The target is immunity protein 53 of a polymorphic toxin system from Actinomycetes: MIRFDLAEFAAAVHRCAPRWERAGIRWTLTFGPEYDKPAAWVDCETGDSTGHLIVWTSGEAELDTADLTTGIVHPTHYDLTGPQELHTCLDELTNRLTGTV

The starting binder is a 125-residue nanobody: QVQLQESGGGLVQAGGSLRLSCAASGHTSIIYAMGWFRQAPGKEREFVGAINVRIGITSYADSVKDRFTISRDNAKNTVYLEMNNLKPEDTAVYYCAAGLAGPLRDRRGRGVDYWGQGTQVTVSS

The predicted pose of the binder on its target:
């Protein structure tokens, strides 16, 4: 099993943060406890939607977004093979929160 | 570390109602979703329903969605499964589940990070 580097996830989140902040998106980055399944995640909020993107050291990732006005949720699973694919996950998260298709 | 403790199981007549509880303790702030699975004798464990504990959105298996309701008391870190109009085929061990990622339905145990010990529900005909 290839261990995915959670520091690379954190770096990618911080590269997205200025765009999120300009769009009025609140965000919080969290690292999970080391004694549980190693993971990190970012939570994003607008007035109308939320996003939750978690990445495990296995390379698995889960994106879960919700439209709070309709109650519609949209889960997406990723199997990441390297940090370059974080662009895809984070762009999708950002697009769902800003209403961009 | 998170621990889950179920309660409320028992014997009930068909058509009756039962309420299960699952109390979470430990590092509960990391939990994103909680829910319920069940396993009948000789069958695979199956999804019953889940709630996003941060925003309150629920989802259910088709077989229960008009009869079962999941709710949460955030102050108590507890989720409930209200089961109404129970049928003999609802007989199973019910397990509380919790995860760090989205809805548990699509992950058949892969993304369940914590399990309870299970509580027996028996519906007599």
């Amino acid at each position: 099993m290839i261990r995915f580097d959670l520091a690379e996830f954190a770096a990618a989140v911080h590269r997205c943060a200025p765009r999120w902040e300009r769009a009025g998106i609140r965000w919080t980055l969290t690292f999970g406890p080391e004694y549980d399944k190693p993971a990190a995640w970012v939570d994003c909020e607008t007035g109308d939607s939320t996003g939750h993107l978690i990445v495990w050291t296995s390379g698995e990732a889960e994106l879960d977004t919700a439209d709070l006005t309709t109650g519609i949720v949209h889960p997406t699973h990723y199997d990441l093979t390297g940090p370059q694919e974080l662009h895809t996950c984070l762009d999708e998260l950002t697009n769902r929160l800003t209403g961009t298709v | 570390q998170v621990q889950l403790q179920e309660s409320g199981g028992g014997l009930v007549q068909a058509g009756g109602s039962l309420r299960l509880s699952c109390a979470a303790s430990g590092h509960t702030s990391i939990i994103y979703a909680m829910g319920w699975f069940r396993q009948a004798p000789g069958k695979e464990r199956e999804f019953v329903g889940a709630i996003n504990v941060r925003i309150g959105i629920t989802s259910y298996a088709d077989s229960v969605k008009d009869r079962f309701t999941i709710s949460r008391d955030n102050a108590k870190n507890t989720v409930y499964l209200e089961m109404n109009n129970l049928k003999p085929e609802d007989t199973a061990v019910y397990y509380c589940a919790a995860g760090l990622a989205g809805p548990l339905r699509d992950r058949r145990g892969r993304g369940v990070d914590y399990w309870g010990q299970g509580t027996q529900v028996t519906v007599s005909s």

The site lies mostly on the target's β-strands, where Trp41, His52, Ile54, Trp56 and Val73 offer packing surfaces among the acidic Asp43, Glu62 and Asp64. All three of the nanobody's binding loops (CDR1, CDR2 and CDR3) reach it. Residues are numbered sequentially along each chain, not by an antibody scheme.

All structures are predicted, and each reported effect rests on a computed assessment of the interface, not a measurement. Each candidate is made from, and compared with, the best binder so far, called the parent sequence.

## Candidate 1: Arg54Tyr and Ile57Thr

After Arg54Tyr and Ile57Thr in CDR2, the predicted interface is less stable. In the parent, Arg54 forms a salt bridge with target Asp43, and Ile57 rests on target Gly71 and Val73. The candidate cannot be placed reliably, so a cost from removing the charge or the hydrophobic surface is only an inference.

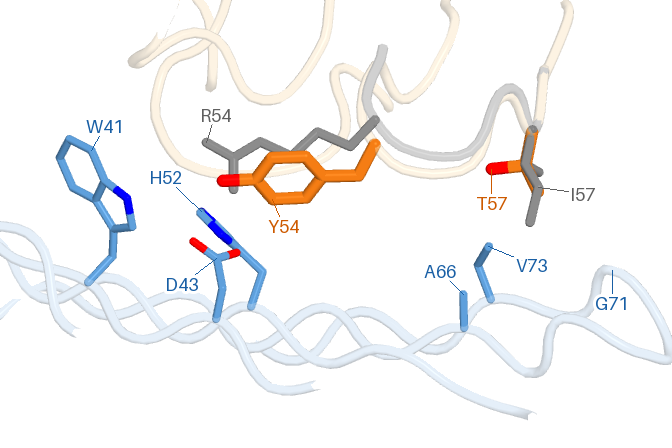
Arg54Tyr and Ile57Thr laid onto the parent's pose, with old side chains gray, new ones orange, and target residues including Asp43 and Val73 blue. In every panel, a dashed line is a polar contact in that particular model; the description keeps to bonds found in a majority of the models.

## Candidate 2: Tyr32Asn and Pro103Leu

Versus the parent sequence, Tyr32Asn with Pro103Leu is predicted to bind about equally well. In CDR1, Asn32 still touches target His52 but loses the tyrosine's hydrogen bond to target Asp64. In CDR3, Leu103 keeps contact with target Pro75 and bonds to Asp64 through its backbone, perhaps compensating. The parent is retained.

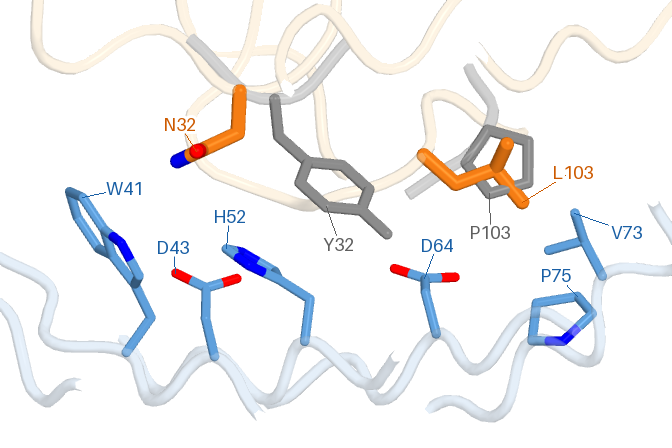
Tyr32Asn and Pro103Leu near target His52, Asp64 and Pro75.

## Candidate 3: Pro103Arg and Arg110Gln

The binder carrying Pro103Arg and Arg110Gln shows a predicted gain in affinity. Where proline lay against target Pro75, Arg103 forms a salt bridge with target Glu62. Arg110 only grazed the target, and Gln110 makes no lasting contact. The hydrogen bond to target Asp64 passes from binder Tyr32 to the backbone of binder Gly102. The new charge pair is the likeliest benefit, although it is not tested alone. Both mutations enter the parent sequence.

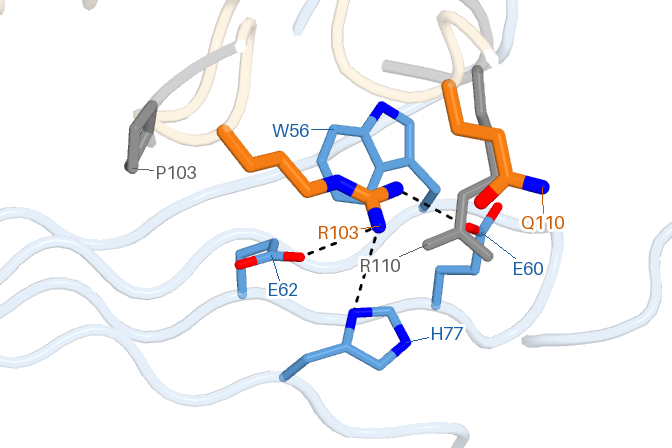
Pro103Arg and Arg110Gln near target Glu60, Glu62 and His77, with the earlier binder laid onto the candidate's pose.

## Candidate 4: Tyr32Gln and Asp113Met

Modelling indicates that Tyr32Gln with Asp113Met weakens the interface. Gln32 keeps target His52 but no longer reaches target Asp64. Met113 lies against target Lys37, whereas the aspartate only brushed target Trp56. Losing either the ring or the negative charge could be responsible.

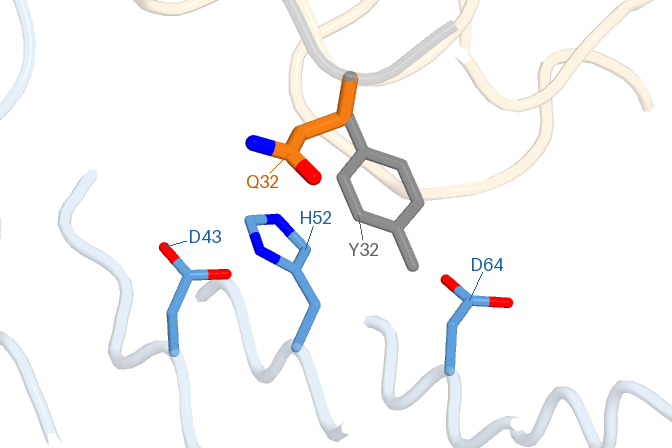
Tyr32Gln beside target Asp43, His52 and Asp64.

## Candidate 5: Ile30Leu and Arg103Ile

With Ile30Leu and Arg103Ile, engagement with the target is expected to fade sharply. No dependable binding geometry emerges. Isoleucine cannot replace Arg103's salt bridge to target Glu62, and leucine may fit less well where Ile30 meets target Pro33 and Trp41.

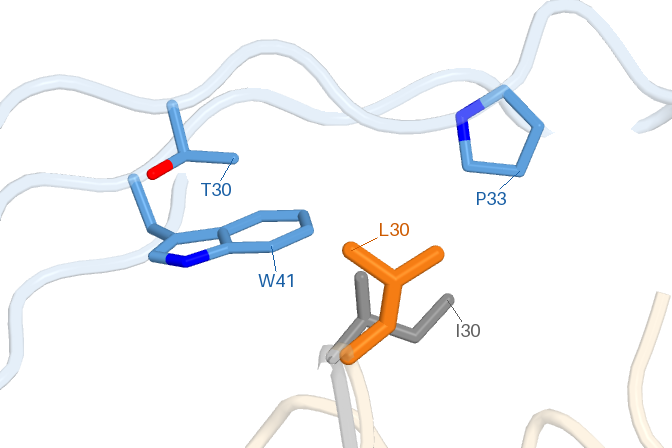
Ile30Leu beside target Thr30, Pro33 and Trp41.

## Candidate 6: Tyr32Phe and Gln110Gly

After Tyr32Phe and Gln110Gly, the modelled interface is about as stable as before. Phe32 stays against target His52 while losing target Asp64, and binder position 110 remains disengaged. The tyrosine hydroxyl and the glutamine side chain both appear dispensable, but neither mutation is adopted.

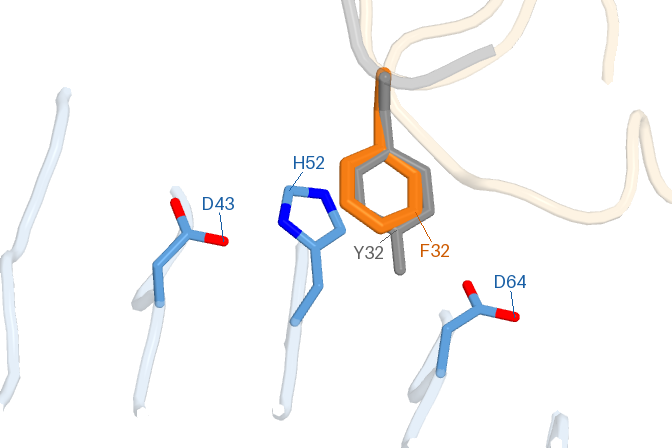
Tyr32Phe beside target Asp43, His52 and Asp64.

## Candidate 7: Ile30Gln and Tyr32Leu

Against the parent sequence, Ile30Gln with Tyr32Leu is predicted to bind worse. Gln30 keeps target Trp41 but loses target Pro33, while Leu32 keeps target His52 but loses target Asp64. A polar amide is probably a poor match for the nonpolar proline and tryptophan rings.

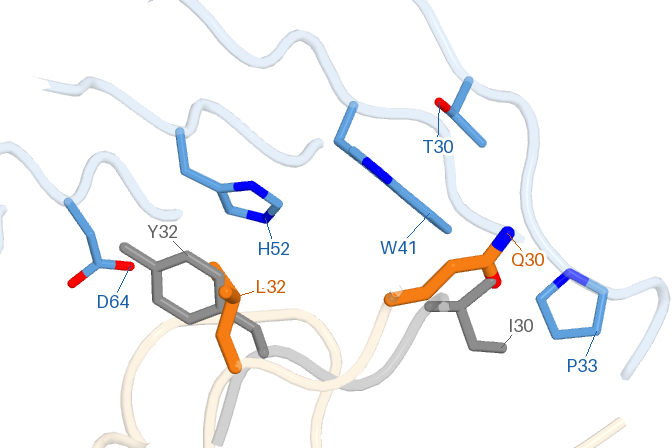
Ile30Gln and Tyr32Leu near target Pro33, Trp41, His52 and Asp64.

## Candidate 8: Tyr32Lys and Ile57Leu

The binder carrying Tyr32Lys and Ile57Leu shows a computed loss of affinity. Lys32 trades contact with target Asp64 for a salt bridge to target Asp43, and Leu57 holds target Val73 but not Gly71. Binder Arg54 and Ile55 gain packing nearby, so the contacts do not readily explain the decline.

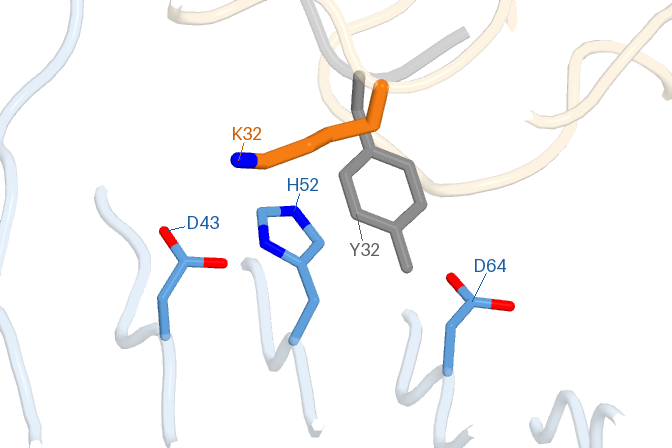
Tyr32Lys beside target Asp43, His52 and Asp64.

## Candidate 9: Ile55Trp and Ile57Tyr

In the model, Ile55Trp and Ile57Tyr weaken the interface. Trp55 keeps the isoleucine's contact with target Leu68 and adds target Thr50, while Tyr57 touches target Val73 but loses Gly71. This part of the site may accommodate compact aliphatic side chains better than large rings.

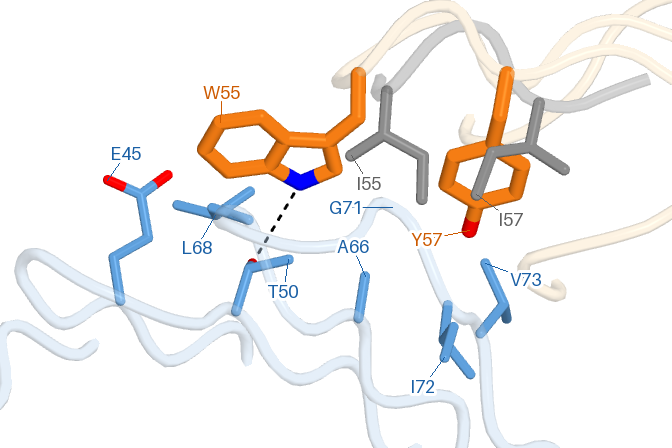
Ile55Trp and Ile57Tyr near target Thr50, Leu68, Gly71 and Val73.

## Candidate 10: Ile30Ala and Arg103Gly

With Ile30Ala and Arg103Gly, predicted engagement falls steeply. The binder has no reliable placement, so the explanation is inferred. Alanine offers little surface to target Pro33 and Trp41, while glycine removes the charge facing target Glu62 and may loosen CDR3.

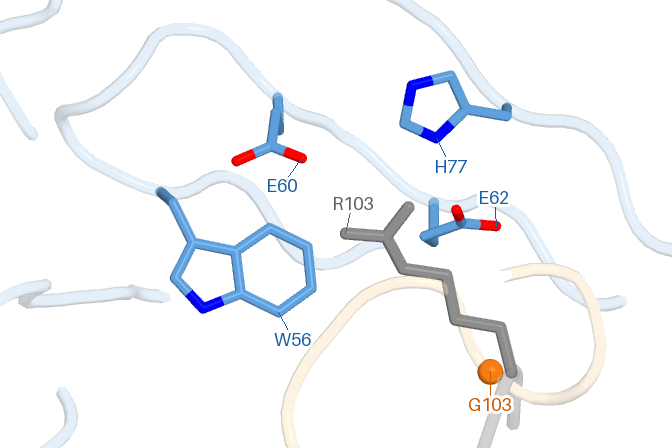
Arg103Gly near target Trp56, Glu60, Glu62 and His77.

## Candidate 11: Arg54Asn and Ile55Leu

After Arg54Asn and Ile55Leu, the computed interface is less stable. Leu55 meets target Leu68 as isoleucine did, but the shorter, neutral Asn54 finds no consistent partner. Loss of the salt bridge to target Asp43 is the more plausible cause.

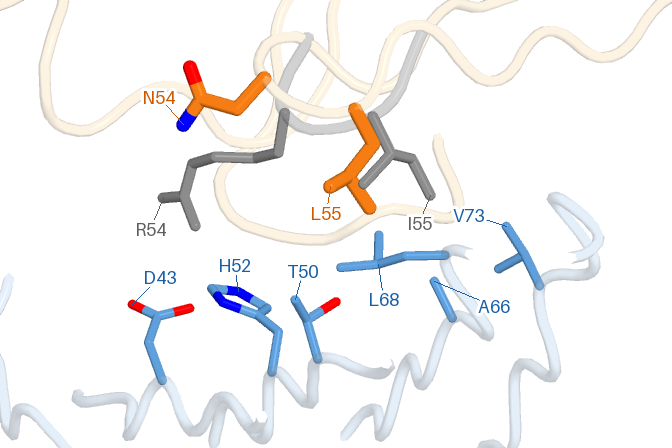
Arg54Asn and Ile55Leu near target Asp43 and Leu68.

## Candidate 12: Tyr32Arg and Tyr114Glu

Relative to the parent sequence, Tyr32Arg with Tyr114Glu is expected to bind about equally well. Arg32 pairs with target Asp43 and hydrogen-bonds to target His52, but leaves Asp64. Glu114 hydrogen-bonds to target Tyr35 in place of Asp36. Binder Arg54 also gains a salt bridge to target Glu45. These polar contacts may only repay the cost of shedding water, and the parent stays.

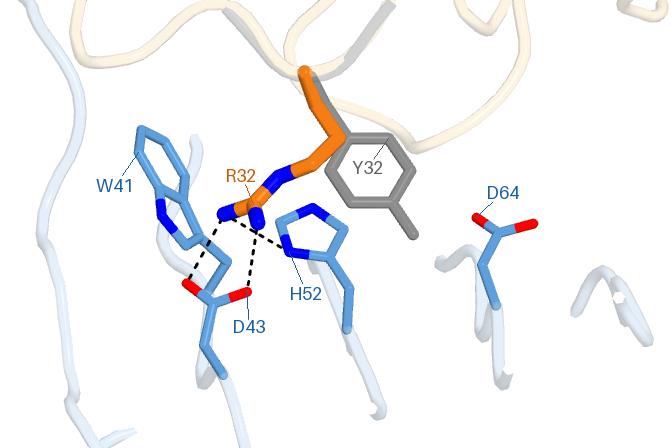
Tyr32Arg beside target Trp41, Asp43, His52 and Asp64.

## Candidate 13: Gly102Leu and Arg103Lys

The binder carrying Gly102Leu and Arg103Lys shows a predicted loss of affinity. Leu102 lies against target His52 and Asp64 but lacks glycine's backbone hydrogen bond to the latter. Lys103, though still positive, touches target Pro75 instead of pairing with Glu62. Binder Tyr32 shifts toward target Trp41 and Asp43, and binder Arg54 loses its salt bridge, suggesting a disturbance that spreads beyond CDR3.

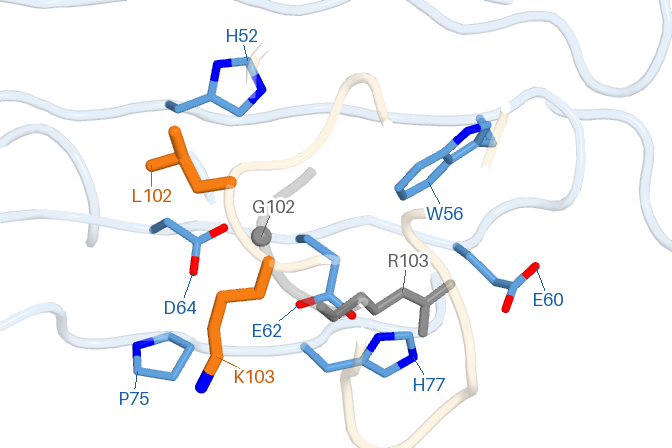
Gly102Leu and Arg103Lys near target His52, Glu62, Asp64 and Pro75.

## Candidate 14: Gly102Asn and Arg103Trp

Modelling indicates that Gly102Asn with Arg103Trp greatly weakens the interface. The new contacts cannot be assigned with confidence. Tryptophan cannot form a salt bridge with target Glu62, and a side chain at binder position 102 may hinder the backbone's approach to target Asp64.

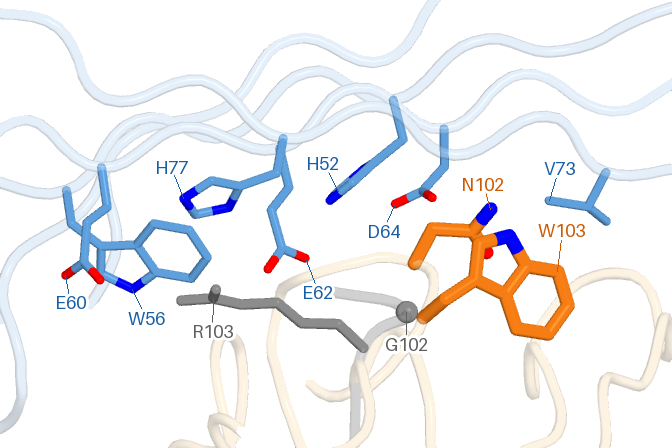
Gly102Asn and Arg103Trp near target Trp56, Glu62 and Asp64.

## Candidate 15: Tyr32Gln and Gly102Lys

With Tyr32Gln and Gly102Lys, engagement is predicted to drop severely. Both parent residues contact target Asp64, and without them no trustworthy arrangement is found, even though binder Arg103 remains. This again suggests that position 102 needs glycine's small size or backbone flexibility, though Gln32 may share the blame.

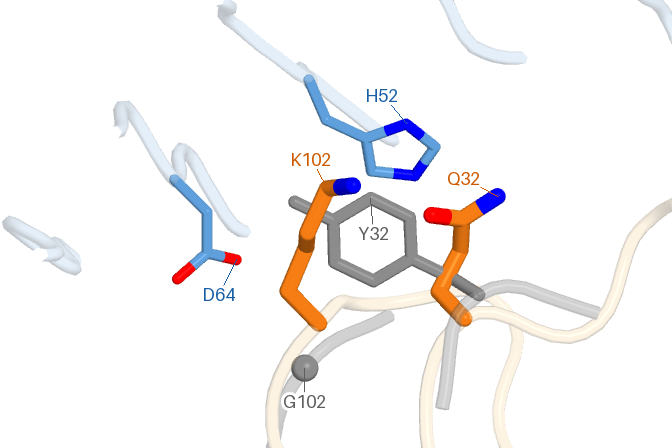
Tyr32Gln and Gly102Lys beside target His52 and Asp64.

## Candidate 16: Leu100Phe and Gly111Phe

After Leu100Phe and Gly111Phe in CDR3, the predicted interface is more stable. Phe100 preserves leucine's packing against target Trp41 and Ile54 and its backbone hydrogen bond to target His52, and also reaches target Pro33. Phe111 covers target Trp56, Glu62 and His77, where glycine had no lasting contact.

Binder Tyr32 moves from target Asp64 toward Trp41 and Asp43, and binder Ile57 and Ala101 lose some packing. Burying more of the target's aromatic surface probably outweighs these losses, although the two rings' contributions cannot be separated. Both mutations join the parent sequence.

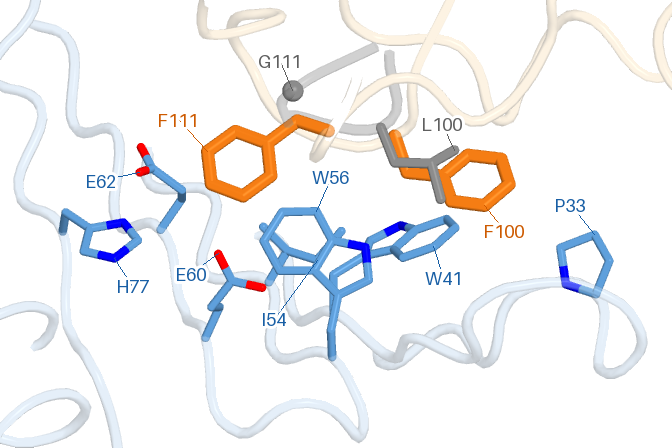
Leu100Phe and Gly111Phe near target Pro33, Trp41, Ile54, Trp56 and His77.

## Candidate 17: Asn52Lys

Versus the parent sequence, Asn52Lys is predicted to bind far better. Asn52 in CDR2 has no steady partner, whereas the longer lysine lies against target Val73 and forms a salt bridge with target Asp64. Binder Ile55 and Ile57 regain target Leu68 and Gly71, respectively, while binder Tyr32 releases target Trp41 and Asp43. The gain belongs to this single mutation, probably because lysine suits both the nonpolar surface and the adjacent acid. It is carried forward.

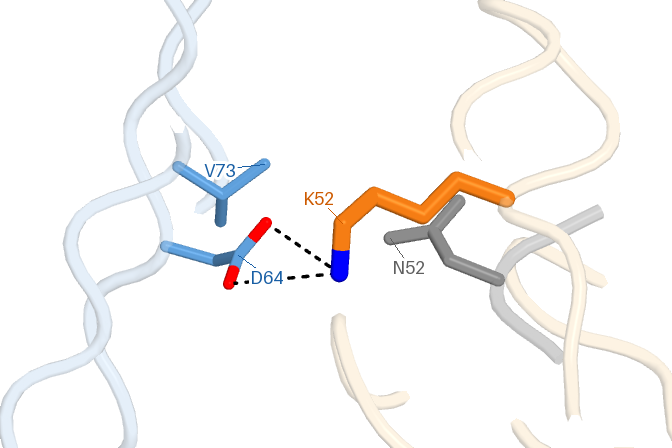
Asn52Lys beside target Asp64 and Val73.

## The resulting design

The best design combines Asn52Lys, Leu100Phe, Pro103Arg, Arg110Gln and Gly111Phe, has a confidently modelled interface, and is predicted to bind far better than the start: QVQLQESGGGLVQAGGSLRLSCAASGHTSIIYAMGWFRQAPGKEREFVGAIKVRIGITSYADSVKDRFTISRDNAKNTVYLEMNNLKPEDTAVYYCAAGFAGRLRDRRGQFVDYWGQGTQVTVSS

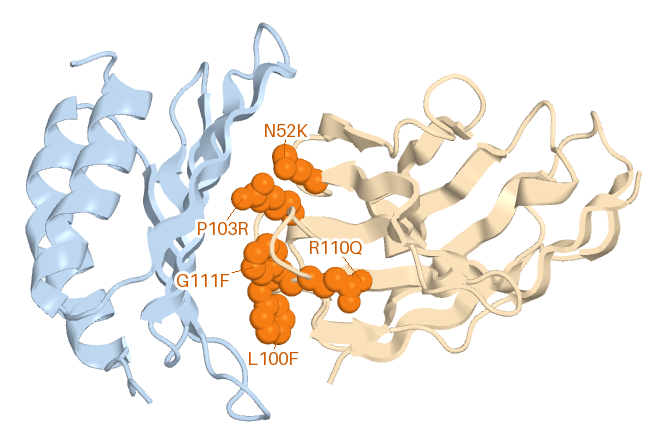
The final complex, with the target pale blue, the binder pale orange, and side chains that differ from the start as orange spheres.

The predictions favor long, positive side chains placed at the target's acids: binder Lys52 at Asp64, Arg103 at Glu62 and, in the final complex, the unmutated Arg108 at Asp79. Placement seems to matter more than charge alone, since candidates with lysine or arginine at binder position 32 form a salt bridge without improving.

They also favor covering the target's nonpolar surfaces, with binder Phe100 and Ile30 over Pro33 and Trp41, binder Phe111 over Trp56, and binder Ile55 and Ile57 along Leu68, Gly71 and Val73. Binder position 110 appears permissive, and position 32 tolerates some replacements while staying against target His52.

The changes to avoid in the binder are replacing Gly102, Arg103 or Ile30, neutralizing Arg54, and placing bulky aromatics at positions 55 and 57. These cautions all come from paired mutations, and the one for Arg54 is especially tentative because its salt bridge is absent from the final predicted interface.